# Fitting a minibinder to an ANR family transcriptional regulator

The surface we set out to examine was mostly helical, a patch of valine, cysteine and tryptophan among histidines and charged side chains. It belonged to an ANR family transcriptional regulator from Enterobacterales, and an 89-residue minibinder covered it with its first and third helices.

The target, possibly one domain of the protein: MDKYHQFARIAVKAECDECYLTALQFWQKSIKTKEGYLHREWVNKRIEMCKNKIARKQKNSYQFYAK

The starting binder: SAGGPLSEAEEEELFAIVEAFHYIYAEYLEVLRRSSDKREVLREMIAFLTSYVETAERRYGRGDEKARRKIAWMRDNLEELREELRAVQ

The two are predicted to dock like this:
């Protein structure tokens, strides 16, 4: 299994567990591999989705704190 | 009852379906990038990936929350493609 698939496997599993910070970190590792460039559109899509999920979580935490 | 744990072999098979789904999706995005017929590529991609979701739902849809989250992950990604298809004229 090449390095891209090793990192992408971890990232997908983390996404399934809703662990978006972990997923983001491993998608970012995967895109830096040789094979990751070949899949860059998919990986960039995953990165943006993970960032959006993290940002929404932070916004919700702020709203909770402000109460 | 609905939501019992999958066996180790069943978990391995379900995650293999998830892995195949993500790999195929990534390959098709490259085809889509190069294609002049975006609508046709999206239709083919959706049809192909739908078969993976249907297989996982049929075999493992009565699994626990962990199994259902894996299926939902695939279903959410498939719905994103359907939204992209609706946006293409």
């Amino acid at each position: 299994m090449d390095k891209y698939h090793q990192f992408a496997r971890i990232a997908v599993k983390a996404e399934c567990d809703e662990c978006y910070l972990t997923a983001l970190q491993f998608w970012q590792k995967s895109i830096k591999t040789k094979e990751g460039y070949l899949h860059r559109e998919w990986v960039n899509k995953r990165i943006e989705m993970c960032k959006n999920k993290i940002a929404r979580k932070q916004k919700n935490s702020y709203q909770f704190y402000a109460k | 009852s609905a939501g019992g744990p999958l066996s180790e072999a069943e978990e391995e098979e379900l995650f293999a379906i998830v892995e195949a789904f993500h790999y195929i999706y990534a390959e098709y995005l490259e085809v889509l990038r190069r294609s002049s017929d975006k609508r046709e590529v999206l239709r083919e991609m959706i049809a192909f990936l739908t078969s993976y979701v249907e297989t996982a739902e049929r075999r493992y849809g009565r699994g626990d929350e962990k199994a259902r989250r894996k299926i939902a992950w695939m279903r959410d990604n498939l719905e994103e493609l359907r939204e992209e298809l609706r946006a293409v004229q």

All structures came from models, and all binding effects were computed from them rather than measured. Each round mutated only the binder, starting from the running best.

## Round 1: phenylalanine 15 to tyrosine, glutamate 27 to serine

On the first helix, Phe15 lay against the target's Arg9, Val12 and Lys13, while Glu27 grazed target His39. The variant ranked worse and could not be placed confidently, leaving the cause open.

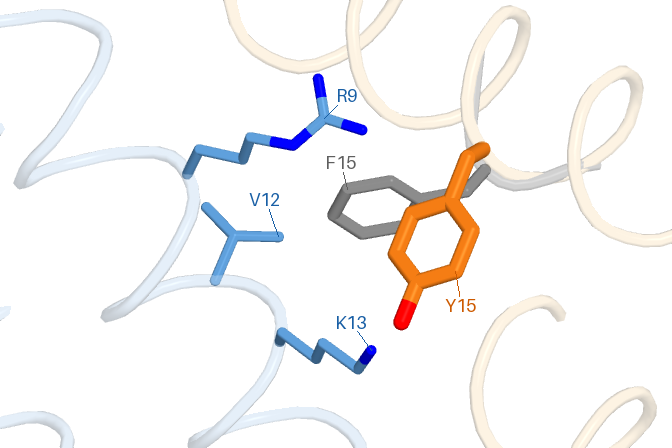
Phenylalanine 15 to tyrosine, overlaid on the earlier pose, with the old side chain gray, the new orange, and target Arg9, Val12 and Lys13 blue. Here and below, any dashes link polar atoms that lie close in one sampled model; the text follows the consensus of the predictions, so the two can differ.

## Round 2: phenylalanine 15 to glutamate, glutamate 19 to histidine, asparagine 77 to tyrosine

Phe15 and Glu19 both met target Arg9, the latter through a salt bridge, and third-helix Asn77 hydrogen-bonded to target Arg46. A predicted loss followed, with no dependable pose. Disrupting those polar pairings may have contributed.

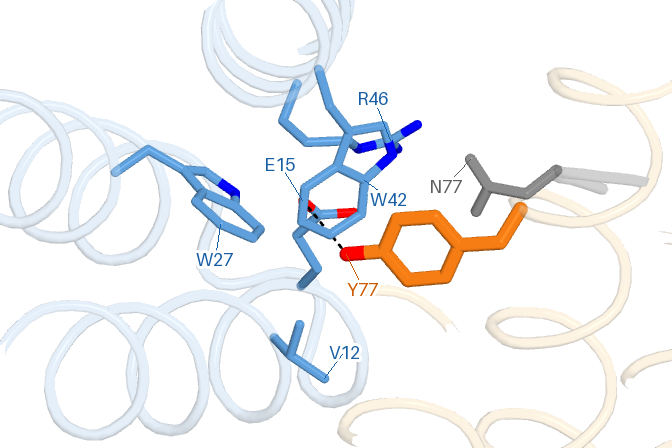
Asparagine 77 to tyrosine, with target Glu15, Trp42 and Arg46.

## Round 3: tyrosine 25 to tryptophan, tryptophan 73 to asparagine

Tyr25 touched target Trp42 and Lys45. Trp73 covered target Val12, Cys16 and Trp42 and hydrogen-bonded to its Glu15. The mutations were predicted to weaken binding. Placement was uncertain, but asparagine probably could not replace so broad a ring.

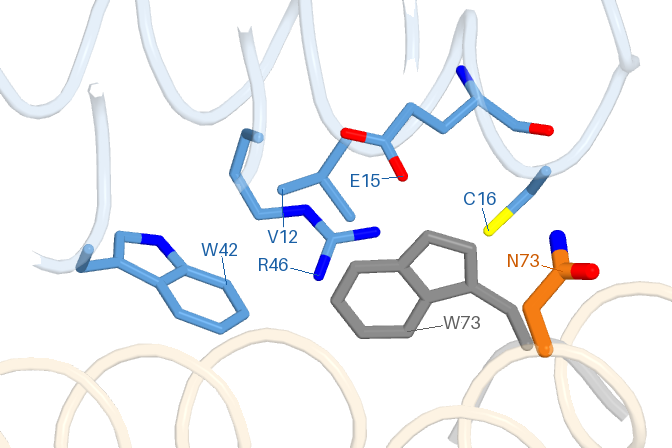
Tryptophan 73 to asparagine, overlaid on the earlier pose, with target Val12, Glu15, Cys16 and Trp42.

## Round 4: glutamate 30 to valine, lysine 70 to arginine

Glu30 skimmed target Leu38, and Lys70 rested on target Cys16. This pair ranked better and became the running best. Arg70 kept the cysteine contact, while Val30 brushed target Leu38, His39 and Glu41. Removing a negative charge near that glutamate may have helped.

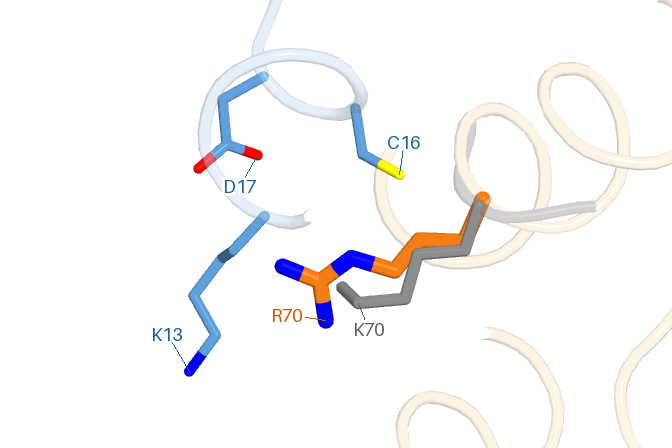
Lysine 70 to arginine, with target Lys13, Cys16 and Asp17.

## Round 5: alanine 26 to glutamate, asparagine 77 to glutamate

Ala26 nestled against target His39 and Trp42, and Asn77 bonded to target Arg46. The predicted loss was large, and no convincing pose emerged. Perhaps the alanine's niche could not accommodate a longer side chain.

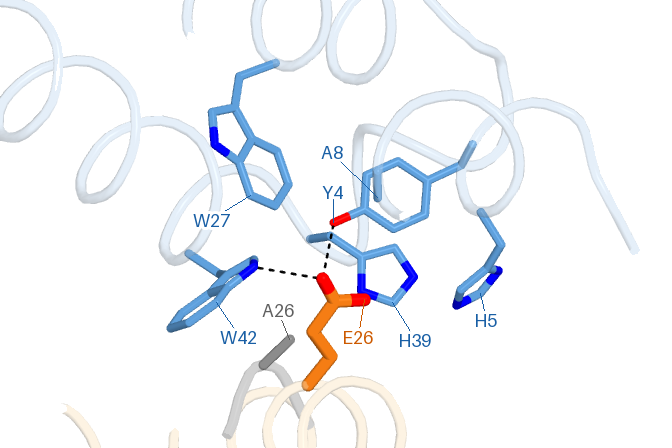
Alanine 26 to glutamate, with target Tyr4, His39 and Trp42.

## Round 6: phenylalanine 15 to methionine, tyrosine 23 to tryptophan, alanine 26 to histidine

Along the first helix, Phe15 met target Arg9, Val12 and Lys13, Tyr23 met target His5, and Ala26 met target His39 and Trp42. This design ranked far worse and lacked a reliable placement. Crowding at position 26 was again plausible.

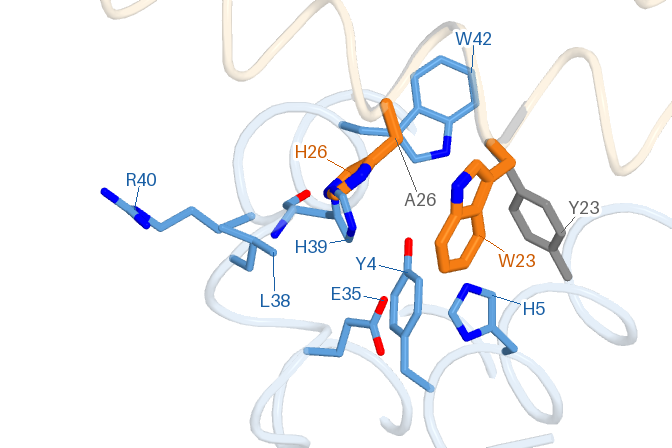
Alanine 26 to histidine and tyrosine 23 to tryptophan, overlaid on the earlier pose, with target His5, His39 and Trp42.

## Round 7: tyrosine 23 to serine, isoleucine 24 to alanine

Tyr23 leaned on target His5, whereas Ile24 had no lasting contact. The result was expected to be a weaker binder. Ser23 scarcely reached the histidine, suggesting that the ring had been useful. Binder Tyr25 and Arg33 also lost packing, although Arg33 gained a hydrogen bond to the target's backbone.

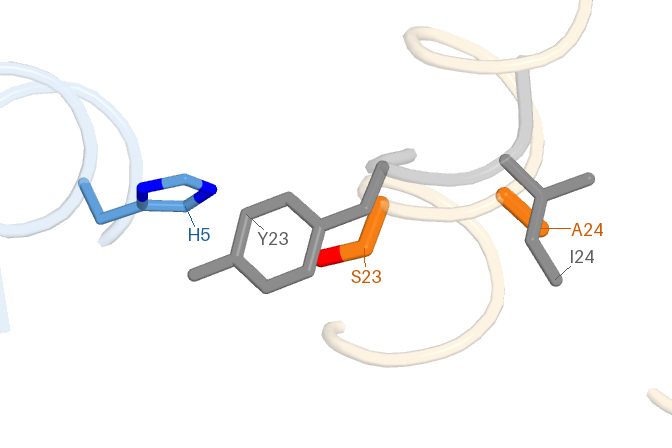
Tyrosine 23 to serine and isoleucine 24 to alanine, with target His5.

## Round 8: tyrosine 25 to alanine, leucine 29 to tyrosine

Tyr25 lay on target Trp42 and Lys45, and Leu29, a helical turn away, on target Glu41 and Trp42. A large predicted gain made this the running best. Ala25 still touched the tryptophan, and Tyr29 spanned all three target residues. Binder His22 shifted its packing from target Trp42 to target Trp27. Shrinking one side chain may have made room for a better-placed ring, though neither mutation was tested alone.

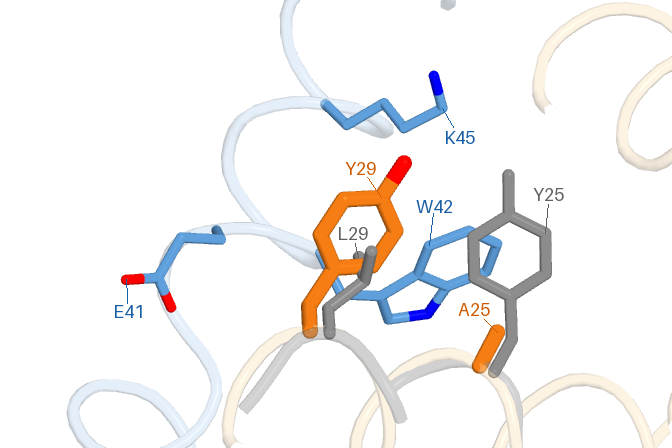
Leucine 29 to tyrosine and tyrosine 25 to alanine, with target Glu41, Trp42 and Lys45.

## Round 9: glutamate 19 to histidine, histidine 22 to phenylalanine

Glu19 paired with target Arg9. His22 touched the target's Val12 and Trp27 and hydrogen-bonded to its Trp42. Predicted binding weakened sharply, with no trustworthy pose. One possible cause was that phenylalanine could not make that hydrogen bond.

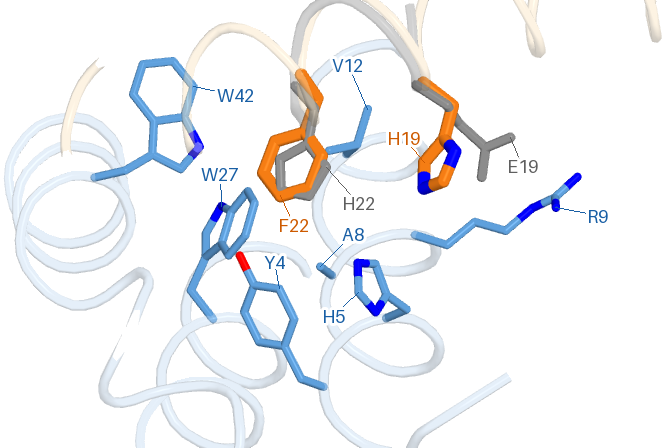
Histidine 22 to phenylalanine and glutamate 19 to histidine, with target Arg9, Val12, Trp27 and Trp42.

## Round 10: glutamate 19 to isoleucine, methionine 74 to isoleucine, glutamate 84 to methionine

Glu19 and Glu84 formed salt bridges with target Arg9 and Lys45, respectively, while Met74 made no steady contact. The trio ranked better and was carried forward. Ile19 lay against target Arg9 and Val12, Met84 grazed the lysine, and Ile74 stayed off the interface. Added nonpolar contact may have outweighed the lost bridges, which water can weaken.

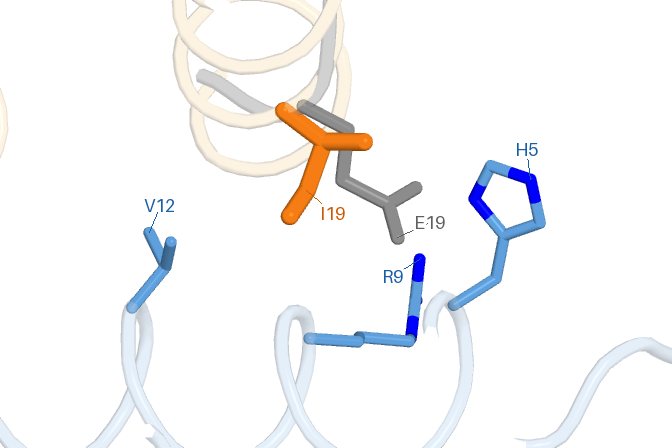
Glutamate 19 to isoleucine, with target His5, Arg9 and Val12.

## Round 11: histidine 22 to methionine, arginine 69 to tyrosine

His22 still bonded to target Trp42, and Arg69 rested on Glu18 in a target loop. The variant ranked far worse, its position unresolved. Like phenylalanine, methionine lacked histidine's ring nitrogens, which perhaps mattered.

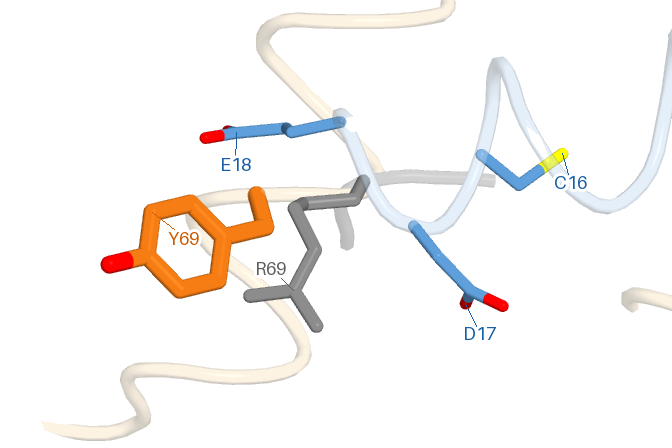
Arginine 69 to tyrosine, with target Cys16, Asp17 and Glu18.

## Round 12: alanine 2 to glycine, glutamate 27 to aspartate, glutamate 44 to arginine

Ala2, in a loop, and Glu44, on the second helix, had no regular target partner. Glu27 hydrogen-bonded to target His39. The ranking was essentially unchanged, so the running best stood. Asp27 preserved the bond, which likely explained the tolerance.

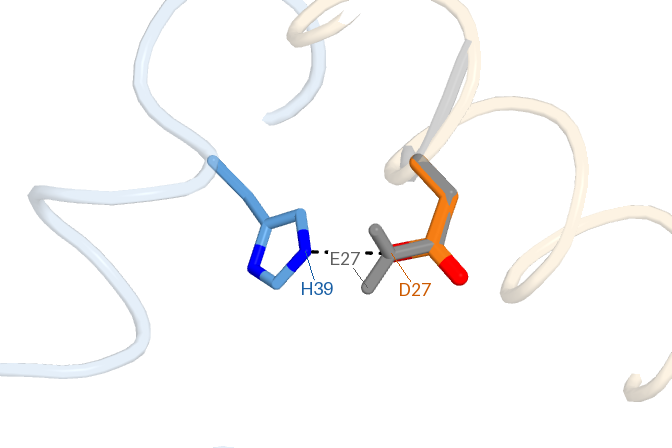
Glutamate 27 to aspartate, with target His39.

## Round 13: isoleucine 19 to glutamine, arginine 70 to leucine

Ile19 covered target Arg9 and Val12, and Arg70 touched target Cys16 near the target's like-charged Lys13. This was expected to be a much weaker binder. Leu70 retained the cysteine contact, but Gln19 reached only the arginine, so uncovering the valine may have been costly.

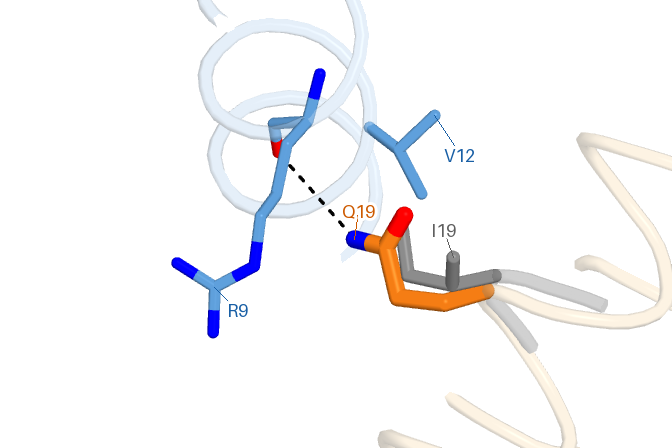
Isoleucine 19 to glutamine, with target Arg9 and Val12.

## Round 14: tyrosine 23 to threonine, serine 36 to aspartate, arginine 68 to glutamine

Of these, only Tyr23 consistently touched the target, at His5. The mutations brought a large predicted loss. Without a credible pose, the missing ring was only a suspect.

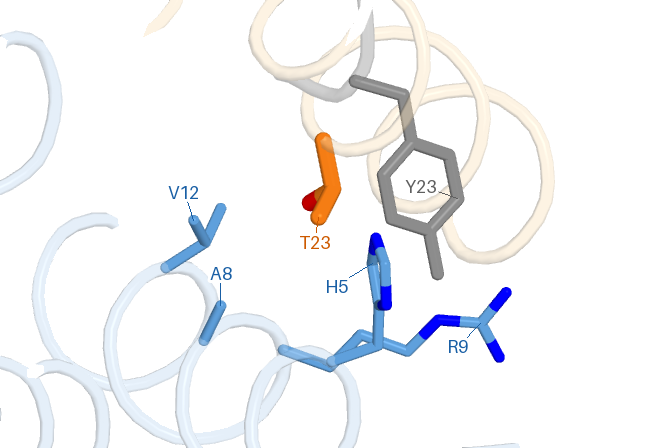
Tyrosine 23 to threonine, with target His5, Ala8 and Arg9.

## Round 15: alanine 26 to leucine, arginine 70 to glutamate, asparagine 77 to methionine

Ala26 and Asn77 both adjoined target Trp42, Asn77 also bonded to target Arg46, and Arg70 met target Cys16. The design ranked far worse and found no clear placement. Extra bulk at 26 or a lost bond at 77 could have contributed.

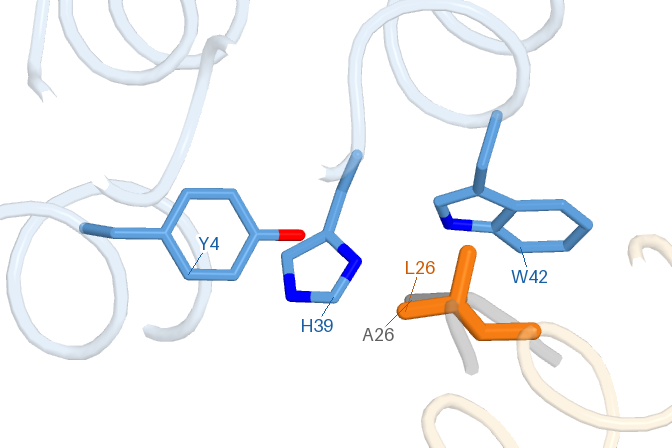
Alanine 26 to leucine, with target Tyr4, His39 and Trp42.

## Round 16: isoleucine 19 to leucine, alanine 26 to threonine, arginine 69 to glutamate

Ile19 touched target Arg9 and Val12, Ala26 target His39 and Trp42, and Arg69 target Glu18. Binding was predicted to weaken greatly. Thr26 gained hydrogen bonds to target Tyr4, His39 and Trp42, but binder Glu27 lost its hold on that histidine. Leu19 missed the valine, and Glu69 faced a like charge. Those costs apparently outweighed the new bonds.

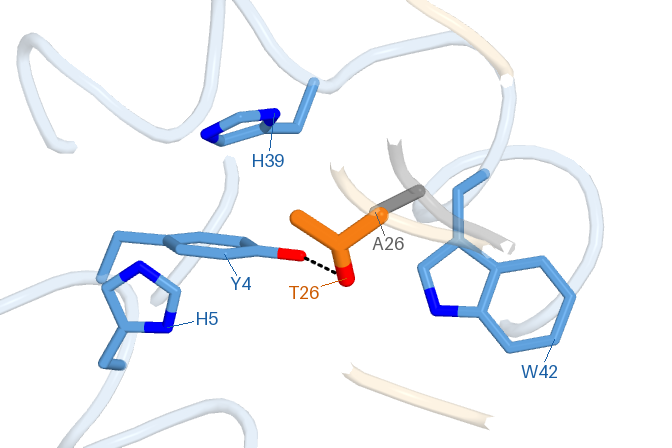
Alanine 26 to threonine, with target Tyr4, His39 and Trp42.

## Round 17: isoleucine 19 to aspartate, tyrosine 29 to aspartate, glutamate 80 to aspartate

Ile19 sat on target Arg9 and Val12, Tyr29 spanned target Glu41, Trp42 and Lys45, and Glu80 formed a salt bridge with that lysine. The variant ranked worse. Asp19 bridged to the arginine but left the valine, Asp80 fell out of contact, and Asp29 sat near target Glu41. Shorter reach and repulsion were likely reasons.

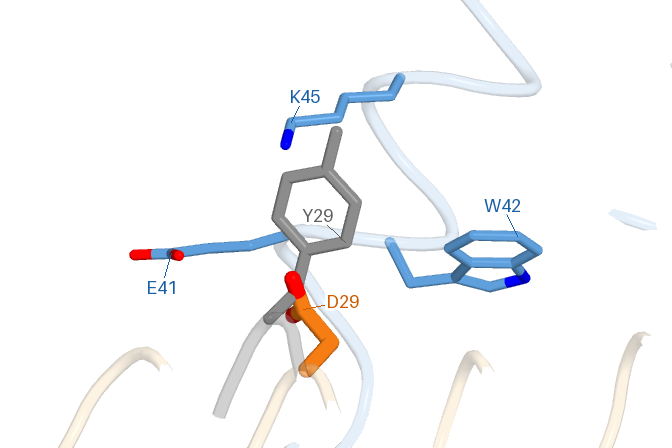
Tyrosine 29 to aspartate, with target Glu41, Trp42 and Lys45.

## Round 18: tyrosine 29 to valine, arginine 69 to glutamine, glutamate 80 to leucine

Tyr29 and Glu80 both engaged target Lys45, while Arg69 touched target Glu18. Here came a large predicted loss. Gln69 hydrogen-bonded to the target glutamate, but Val29 no longer reached the lysine, and Leu80 touched it without a salt bridge. Binder Trp73 also lost target Trp42, so a looser fit there was probably involved.

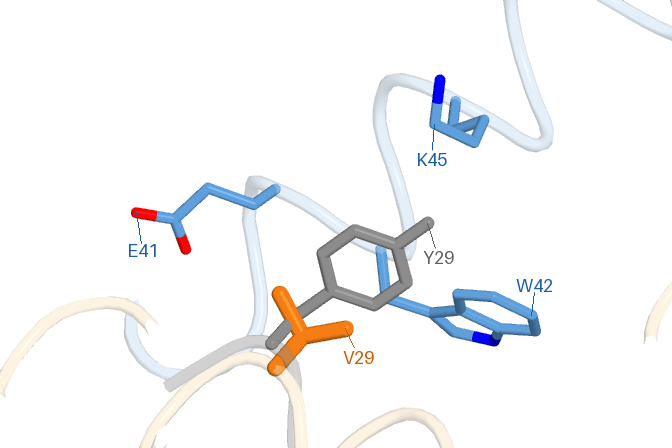
Tyrosine 29 to valine, with target Glu41, Trp42 and Lys45.

## What the predictions favored

The overall best came from round 10, included the mutations of rounds 4 and 8, and ranked far better than the start, with a confidently modelled interface.

Its sequence: SAGGPLSEAEEEELFAIVIAFHYIAAEYYVVLRRSSDKREVLREMIAFLTSYVETAERRYGRGDEKARRRIAWIRDNLEELREMLRAVQ

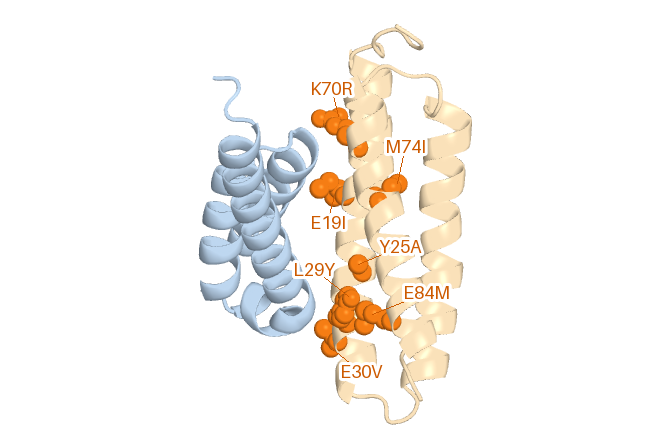
The final complex, with the target pale blue, the binder pale orange, and side chains changed from the start as orange spheres.

So what did this target want? Because mutations came in groups, our lessons remained inferences. The predictions favored covering target Val12 and Trp42, with nonpolar isoleucine at binder position 19, hydrogen-bonding histidine at 22, small alanines at 25 and 26, tyrosine at 29 and tryptophan at 73. Around these, they favored aromatic rings at 15 and 23, valine at 30, arginines at 69 and 70, and either acid at 27. Binder Asn77 and Glu80 supplied polar partners for target Arg46 and Lys45.

They disfavored designs that enlarged position 26, replaced the histidine at 22, removed the rings at 23, 29 or 73, or put negative charge beside target Glu18 or Glu41.